Q: The target is an EexN family lipoprotein from Enterobacterales, with this sequence: MKKTIIISLAVFCGLLAGCDDKIHDVSYYKEHHEEAQKVSDKCKAGEITNDNCKNANEALYDLKRKEIMSQMLGRSNK

The starting nanobody, numbered sequentially along its chain, is: QLQLVETGGGLVKPGGSLRLSCVVSGFISDDDELAWVRQAPGKELEWVSSIDLDDGNTYYEDSVKGRFTISTDNAKNTLYLQMSSLKPEDTAVYYCARVRFQGGYRWSIHWGQGTQVTVSS

Structure prediction before any mutation:
């Protein structure tokens, strides 16, 4: 009886955790900018605390650096 | 209107130190990032260092880690770059930039006119 309850709870938690427990690497987030930003926002809010936080933030930081350089180059080197 | 003014550049010998200042006039939010960007003669722009105002995290280009320190004076809206152990390859115009997230994967960037740093014997 208790084993059946535990198995059901584990399956339910696994389904929820499976949706939330995917760990994407930095390369993934560099290719998926909107998702990286949403993950970063949730991390700042404390809603996510896994390795996705570091990976998304690293990808976003690299993209932000590149965007800064691109905008300054476009206005400096006309 | 937002203005950024860099000062503190000059001529310094290799191994020397210099502190750059950037006074930001206008509205600054905790969501902003402040950065130093440089351009050496005949080279492309290079990101040097930045600080996120919301969490205080600092970032450095590998070539300046351990030699440069970024900081802010929130009361005065001033950004600093303390440079030490300066090398001839640090010779560049240094720009101060304010980066603001606009949502939807966009950032607005404003920067100043720059200050010249020359490291030479």
């Amino acid at each position: 009886m208790k084993k059946t309850i535990i198995i059901s709870l584990a399956v339910f938690c696994g389904l929820l955790a499976g949706c939330d427990d995917k760990i994407h690497d930095v390369s993934y987030y560099k290719e998926h900018h909107e998702e990286a930003q949403k993950v970063s926002d949730k991390c700042k809010a404390g809603e996510i605390t896994n390795d996705n936080c570091k990976n998304a933030n690293e990808a976003l930081y690299d993209l932000k650096r590149k965007e800064i350089m691109s905008q300054m180059l476009g206005r400096s080197n006309k | 209107q937002l203005q950024l003014v860099e000062t503190g550049g000059g001529l310094v010998k290799p191994g020397g130190s210099l502190r750059l200042s950037c006074v930001v006039s206008g509205f600054i939010s905790d969501d902003d990032e402040l950065a130093w960007v440089r351009q050496a003669p005949g080279k492309e722009l290079e990101w040097v260092s930045s600080i996120d105002l919301d969490d205080g995290n600092t970032y450095y280009e590998d070539s300046v880690k351990g030699r440069f320190t970024i900081s802010t004076d929130n009361a005065k809206n001033t950004l600093y770059l303390q440079m030490s152990s300066l090398k001839p390859e640090d010779t560049a115009v240094y720009y101060c930039a304010r980066v603001r997230f606009q949502g939807g994967y966009r950032w607005s960037i404003h920067w100043g006119q720059g200050t010249q740093v020359t490291v030479s014997s």

A: All structures and outcomes discussed here come from a computational model, so they are plausible predictions that no measurement has confirmed.

Q: The first trial changes binder Val99 to Leu, in CDR3. What happens?

A: The starting design has no reliable placement on the target, so Val99 has no contacts to describe. Predicted affinity is essentially unchanged. The leucine variant cannot be placed either, and the starting design remains the baseline, the best so far against which each trial is compared.

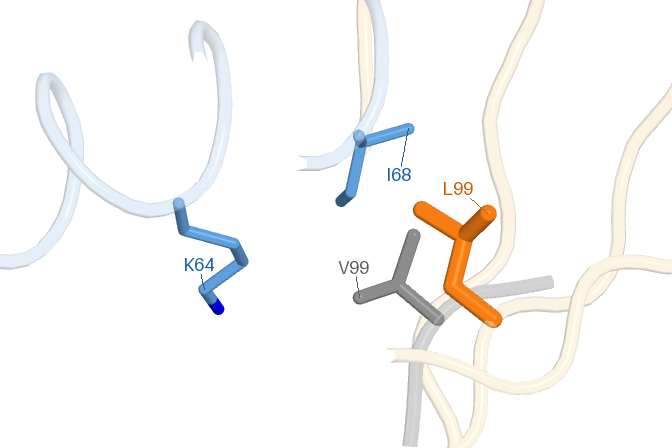
Binder Val99 to Leu, with the old side chain in gray, the new one in orange, and target Lys64 and Ile68 in blue. Here and below, any dashes link polar atoms that lie close in one sampled model; the text goes by what most predictions agree on, which may be fewer bonds.

Q: What about Asp52 to Glu in CDR2, together with Val99 to Trp?

A: Neither old residue has a known partner. Predicted affinity increases, and both changes enter the baseline. The binder now settles against a helical stretch of the target, where Glu52 forms a salt bridge with target Lys64 and Trp99 rests against target Ile68 and Met72. A longer acid and a broad hydrophobic ring plausibly suit those partners, but this trial cannot divide the credit.

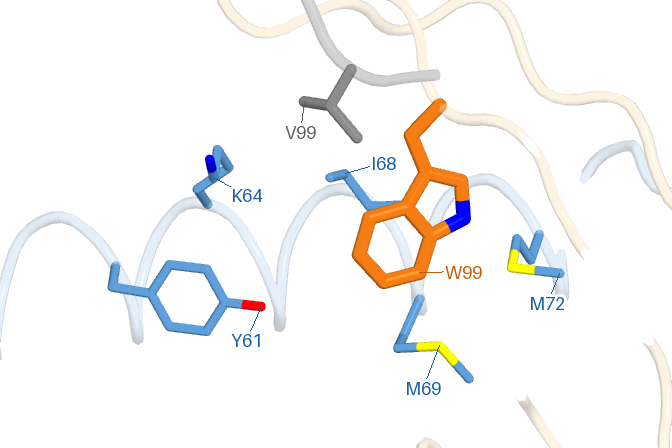
Binder Val99 to Trp, with target Tyr61, Lys64, Ile68, Met69 and Met72.

Q: How do Trp99 to Met and Tyr105 to Leu, both in CDR3, fare together?

A: Trp99 lies against target Ile68 and Met72, while Tyr105 has a backbone hydrogen bond to target Gln71. The pair is predicted to diminish binding. The variant has no dependable pose, and although losing the tryptophan ring may be the cause, either change could contribute.

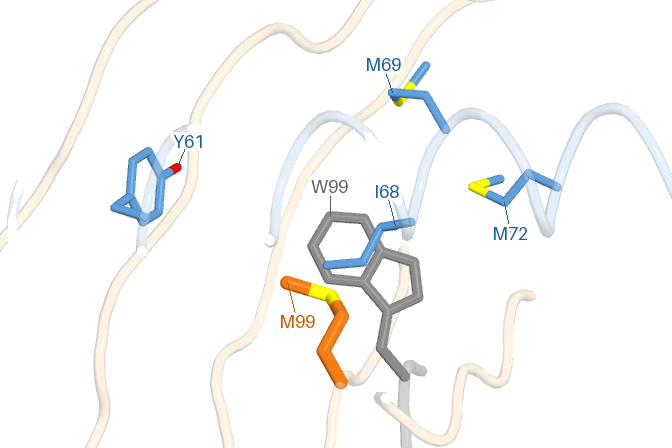
Binder Trp99 to Met, with target Tyr61, Ile68, Met69 and Met72.

Q: And Tyr59 to Ile, in CDR2?

A: Tyr59 packs against target Tyr61. Predicted affinity decreases sharply with isoleucine, and the binder's position becomes uncertain. A short, branched side chain probably cannot reproduce the reach and flat surface that tyrosine offers the target's ring.

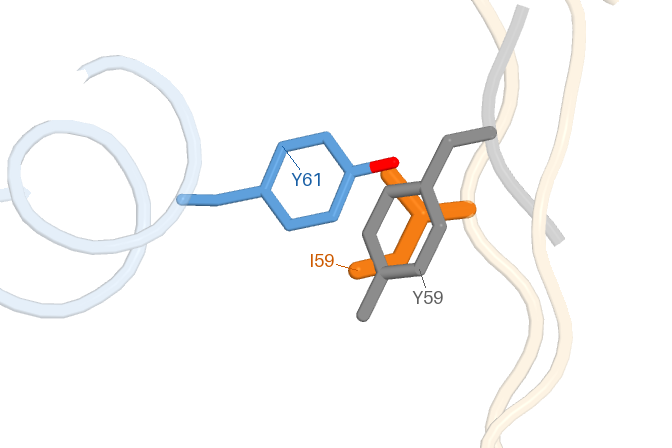
Binder Tyr59 to Ile, shown with target Tyr61.

Q: What does Trp99 to Phe do?

A: It replaces the ring that covers target Ile68 and Met72, and predicted affinity decreases. Phe99 still meets both residues, but binder Tyr105 loses its backbone hydrogen bond to target Gln71. The different ring may seat the loop less well, so being aromatic seems insufficient here.

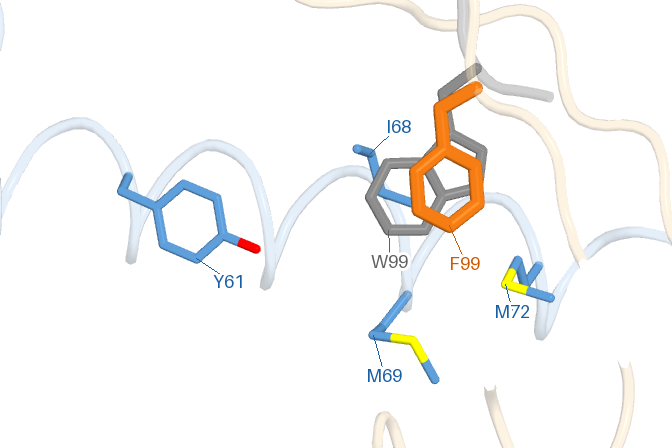
Binder Trp99 to Phe, with target Tyr61, Ile68, Met69 and Met72.

Q: What follows from Ser108 to Trp, in CDR3?

A: Ser108 has no consistent contact with the target. The change is predicted to boost binding and joins the baseline. Trp108 only grazes target Arg75, while neighboring binder Ile109 gains a backbone hydrogen bond to that residue. The benefit may come from how the loop is positioned, since the new ring adds so little direct contact.

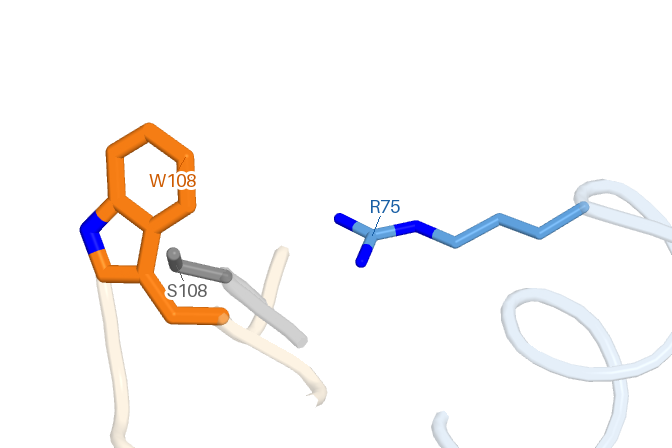
Binder Ser108 to Trp, shown with target Arg75.

Q: Suppose Glu33 to Asp, in CDR1, is combined with Tyr59 to Phe?

A: Glu33 packs against and hydrogen-bonds to target Tyr61, and forms a salt bridge with target Lys64. Tyr59 also touches target Tyr61. Predicted affinity stays about level, so neither change is kept.

Asp33 retains both polar interactions but not the packing, and Phe59 still meets the target's ring. Binder Trp47 and Ser50 gain contact with that ring too, and binder Lys65 pairs with target Glu58. These additions bring no evident net benefit.

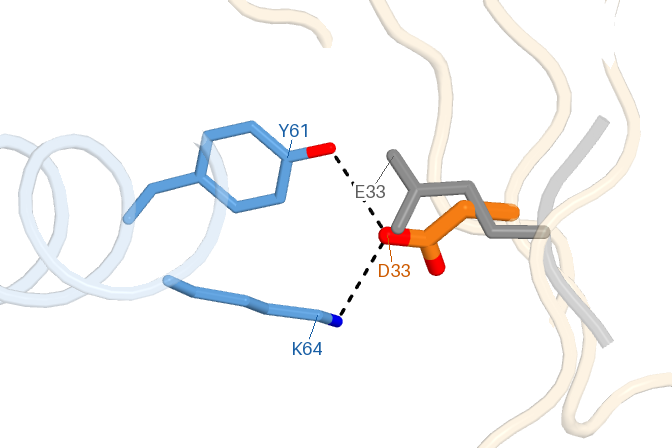
Binder Glu33 to Asp, with target Tyr61 and Lys64.

Q: How does Tyr105 to Phe compare with the baseline?

A: Tyr105 has its backbone hydrogen bond to target Gln71. Removing the hydroxyl leaves predicted binding much the same, and the baseline stands. Phe105 lies against target Leu63, Lys64 and Glu67 instead, while binder Ile109 loses its bond to target Arg75. New packing may roughly offset the lost hydrogen bonding.

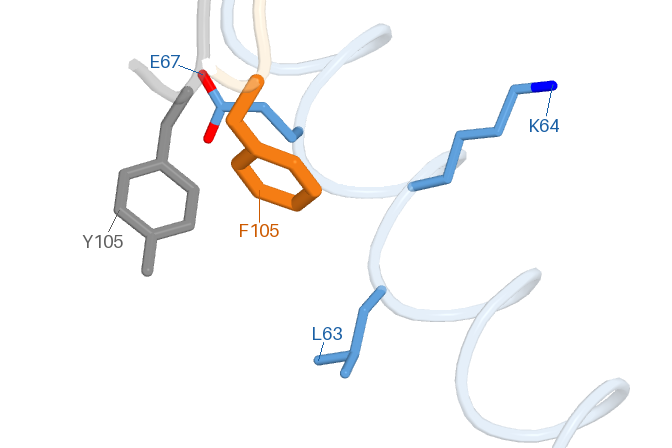
Binder Tyr105 to Phe, with target Leu63, Lys64 and Glu67.

Q: What about Trp99 to Val, which restores the starting residue?

A: Trp99 sits against target Ile68 and Met72. The reversal is predicted to diminish binding greatly, and no clear pose remains. This isolates position 99: binder Glu52 and Trp108 are still present but do not compensate. Valine may be too short to engage the target's hydrophobic patch.

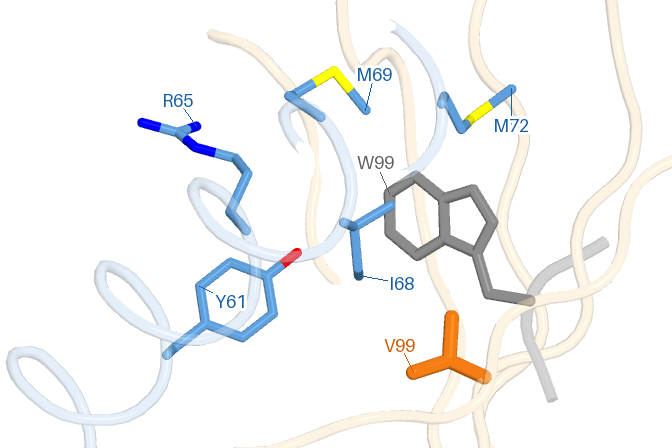
Binder Trp99 to Val, with target Tyr61, Arg65, Ile68, Met69 and Met72.

Q: What happens with Tyr105 to Gly?

A: The tyrosine's contact is again the backbone hydrogen bond to target Gln71. Predicted affinity hardly moves, and the baseline keeps tyrosine. Gly105 makes only glancing contact with target Gln71, and binder Trp47 gains packing against target Tyr61. Since the whole side chain can go, it probably contributes little.

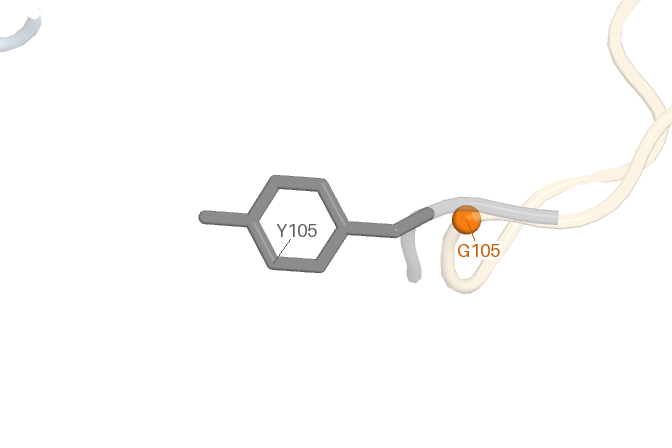
Binder Tyr105 to Gly, with no target residue near enough to be drawn.

Q: And Trp99 to Phe, now that the baseline carries Trp108?

A: Trp99 still contacts target Ile68 and Met72. Once more, phenylalanine is predicted to diminish binding. It keeps both partners, and the bond between binder Tyr105 and target Gln71 again disappears. The preference for tryptophan over phenylalanine thus holds with either residue at binder position 108.

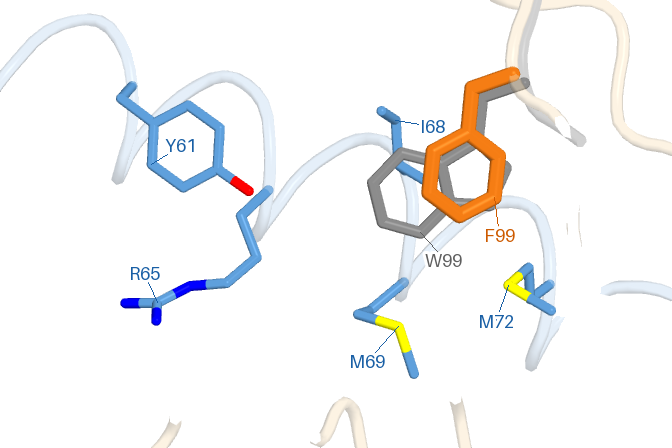
Binder Trp99 to Phe, with target Tyr61, Arg65, Ile68, Met69 and Met72.

Q: What does Glu33 to Asp do by itself?

A: Glu33 has packing and a hydrogen bond with target Tyr61, plus the salt bridge to target Lys64. With the shorter acid, predicted affinity increases, and Asp33 becomes part of the baseline.

It preserves all those interactions. Binder Trp47 and Ser50 gain packing against target Tyr61, and binder Glu44 against target Leu73. Meanwhile, binder Val37 loses contact with target Met72, and binder Tyr105 its bond to target Gln71. The shorter side chain may let the target's ring settle closer. The neutral result of the earlier pairing now suggests that Tyr59 to Phe cancels this benefit.

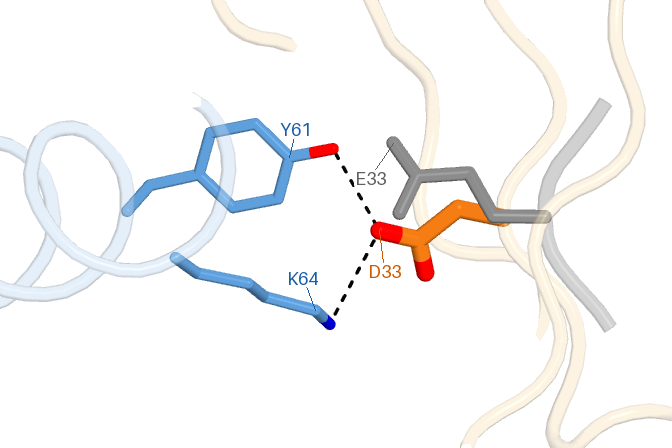
Binder Glu33 to Asp, shown with target Tyr61 and Lys64.

Q: How about Asp33 to Tyr along with Trp99 to Lys?

A: Asp33 engages target Tyr61 and Lys64, and in this baseline Trp99 spans target Arg65, Ile68, Met69 and Met72. Predicted affinity decreases steeply, and the binder cannot be placed reliably. One change removes an acid from a salt bridge, and the other puts a positive charge by a largely hydrophobic patch. Either could be responsible.

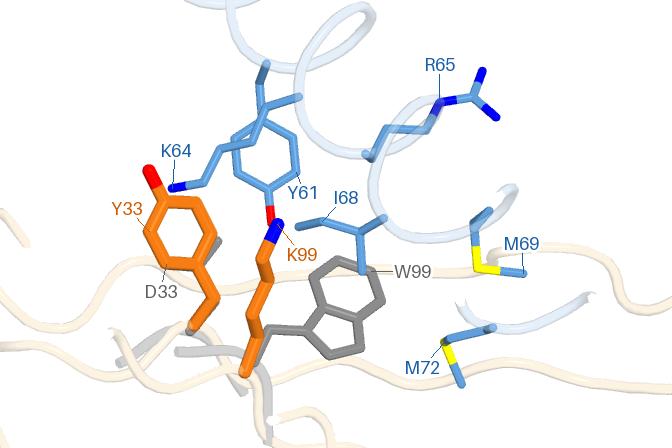
Binder Asp33 to Tyr and Trp99 to Lys, laid onto the earlier design's pose, with target Tyr61, Lys64, Arg65, Ile68, Met69 and Met72.

Q: What is the effect of Asp33 to Phe alone?

A: Asp33 hydrogen-bonds to target Tyr61, packs against it and pairs with target Lys64. Phenylalanine is predicted to diminish binding severely, leaving no well-defined pose. Its ring can supply neither polar interaction, and probably crowds a site that suits a short acid.

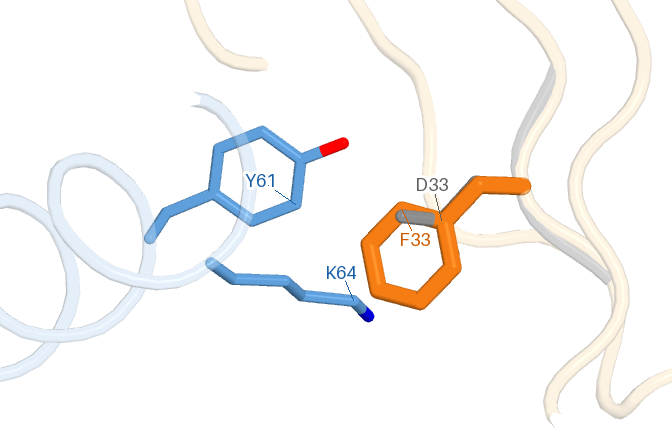
Binder Asp33 to Phe, laid onto the earlier design's pose, with target Tyr61 and Lys64.

Q: And Ser50 to Tyr, in CDR2?

A: Ser50 touches target Tyr61 and makes a hydrogen bond with it. There is a large decrease in predicted affinity, and no trustworthy placement emerges. Tyrosine also has a hydroxyl, but carries it at the far end of a bulky ring, for which there is likely no room.

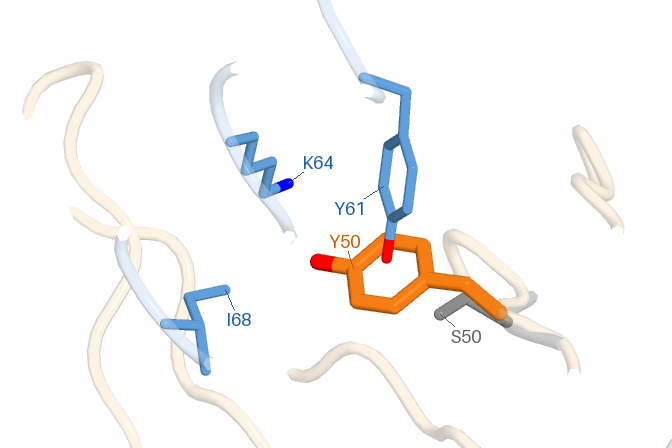
Binder Ser50 to Tyr, laid onto the earlier design's pose, with target Tyr61, Lys64 and Ile68.

Q: How does Trp99 to Ile turn out?

A: Trp99 covers target Arg65, Ile68, Met69 and Met72. Predicted affinity is about the same with isoleucine, and tryptophan stays in the baseline.

Ile99 touches only target Ile68. Binder Glu44 loses contact with target Leu73, and binder Ile109 with target Ile68, but binder Asp62 also no longer sits close to the like-charged target Glu58. Less repulsion might offset the lost packing. Still, the contacts do not really explain why isoleucine is tolerated when valine and phenylalanine, on earlier baselines, are not. Size alone cannot be the rule.

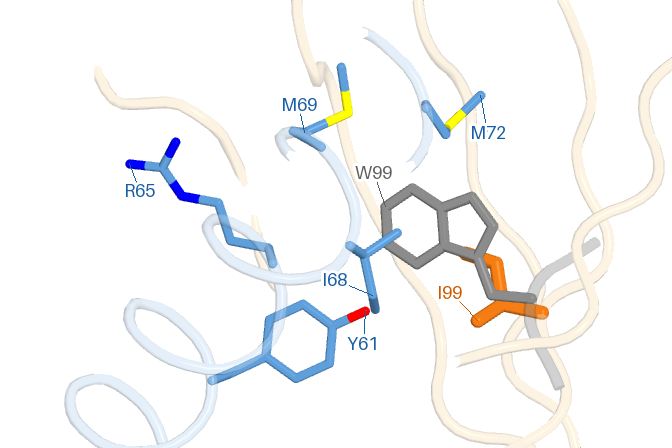
Binder Trp99 to Ile, with target Tyr61, Arg65, Ile68, Met69 and Met72.

Q: What about Trp107 to Asp, in CDR3?

A: Trp107 lies against target Lys64 and Ile68 and has a backbone hydrogen bond to target Gln71. This change is predicted to diminish binding. Asp107 finds no stable partner, even though an acid could in principle pair with the lysine. Binder Phe101 takes up contact with target Lys64 and Ile68, apparently without fully replacing the tryptophan.

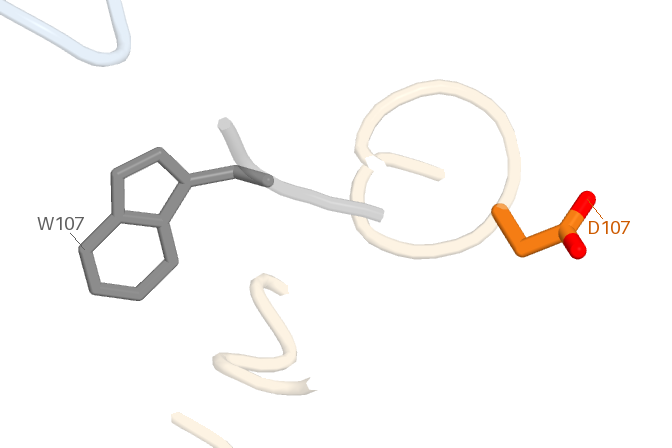
Binder Trp107 to Asp, with the old binder laid onto the new pose and no target residue near enough to be drawn.

Q: What does Asp33 to Tyr do with Trp99 left in place?

A: It replaces the acid that engages target Tyr61 and Lys64. Predicted affinity decreases greatly, and the pose is again unresolved. This change is therefore damaging even without binder Lys99. Tyrosine fares as phenylalanine does, which points to lost charge, excess bulk or both.

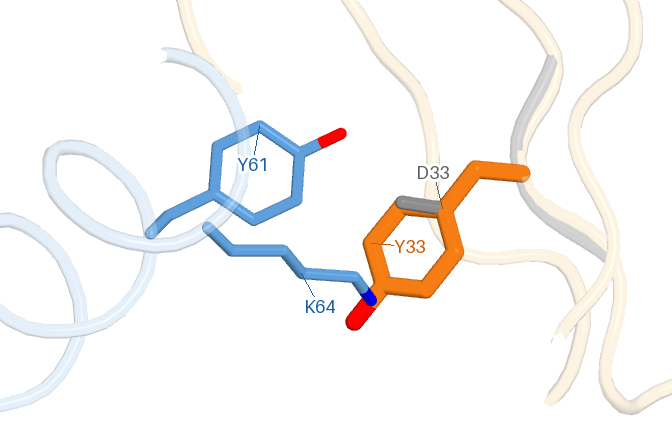
Binder Asp33 to Tyr, laid onto the earlier design's pose, with target Tyr61 and Lys64.

Q: And Tyr59 to Arg?

A: Tyr59 now rests against target Asn57, Glu58 and Tyr61. Arginine is predicted to diminish binding markedly. It forms a salt bridge with target Glu58 and still touches target Tyr61, and the close approach of binder Asp62 to target Glu58 is gone. However, packing is lost between binder Ser50 and target Tyr61, and between binder Glu44 and target Leu73. The tyrosine may support the surrounding fit in a way that better charge pairing cannot replace, though the contacts only partly explain so large a loss.

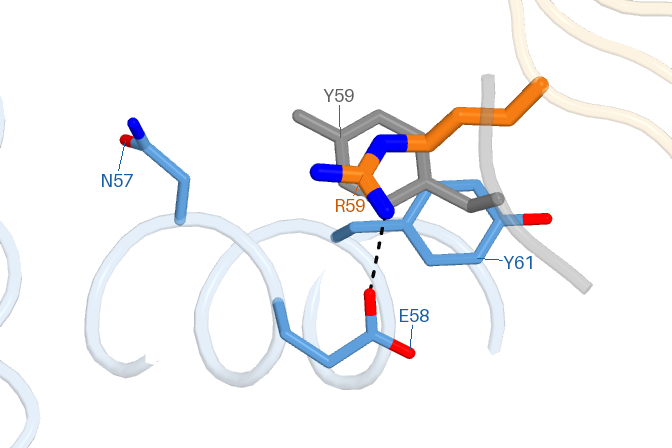
Binder Tyr59 to Arg, with target Asn57, Glu58 and Tyr61.

Q: Which design comes out best overall?

A: It is the one carrying Glu33 to Asp, Asp52 to Glu, Val99 to Trp and Ser108 to Trp. Its predicted affinity is far higher than that of the start, and its interface is modelled with moderate confidence.

Its sequence is: QLQLVETGGGLVKPGGSLRLSCVVSGFISDDDDLAWVRQAPGKELEWVSSIELDDGNTYYEDSVKGRFTISTDNAKNTLYLQMSSLKPEDTAVYYCARWRFQGGYRWWIHWGQGTQVTVSS

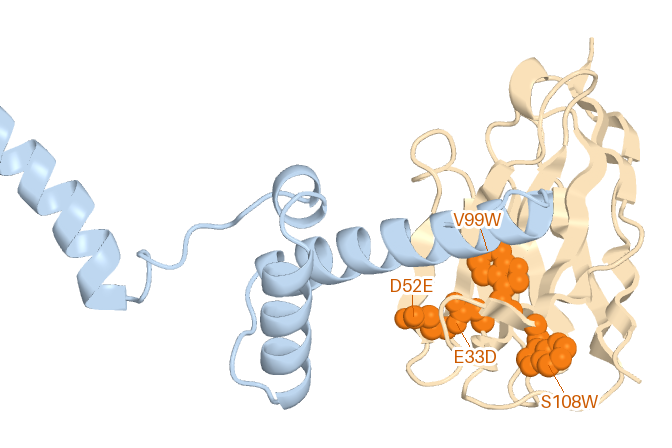
The whole final complex, with the target in pale blue, the binder in pale orange and the side chains that differ from the start as orange spheres.

Q: What does this target want from a binder?

A: Around target Tyr61 and Lys64, the predictions favor acids and a close fit. Binder position 33 does best with aspartate, and Glu52 pairs with the same lysine, although its contribution is never isolated. Small Ser50 and aromatic Tyr59 on the binder complete the surroundings of the target's ring.

Along target Ile68, Met69 and Met72, they favor hydrophobic cover from binder Trp99 and Trp107, with isoleucine a comparable alternative at 99 in the final background. Binder Ile109 and the framework residues Val37, Leu45, Trp47 and Trp111 also line this surface, though no trial changes them. Tryptophan at binder position 108 helps, perhaps indirectly, while position 105 tolerates both phenylalanine and glycine.

On the binder, the predictions argue against aromatic rings at 33, tyrosine at 50, isoleucine or arginine at 59, valine or phenylalanine at 99, and aspartate at 107. They also favor preserving the fit around target Tyr61 over adding a salt bridge that disturbs it.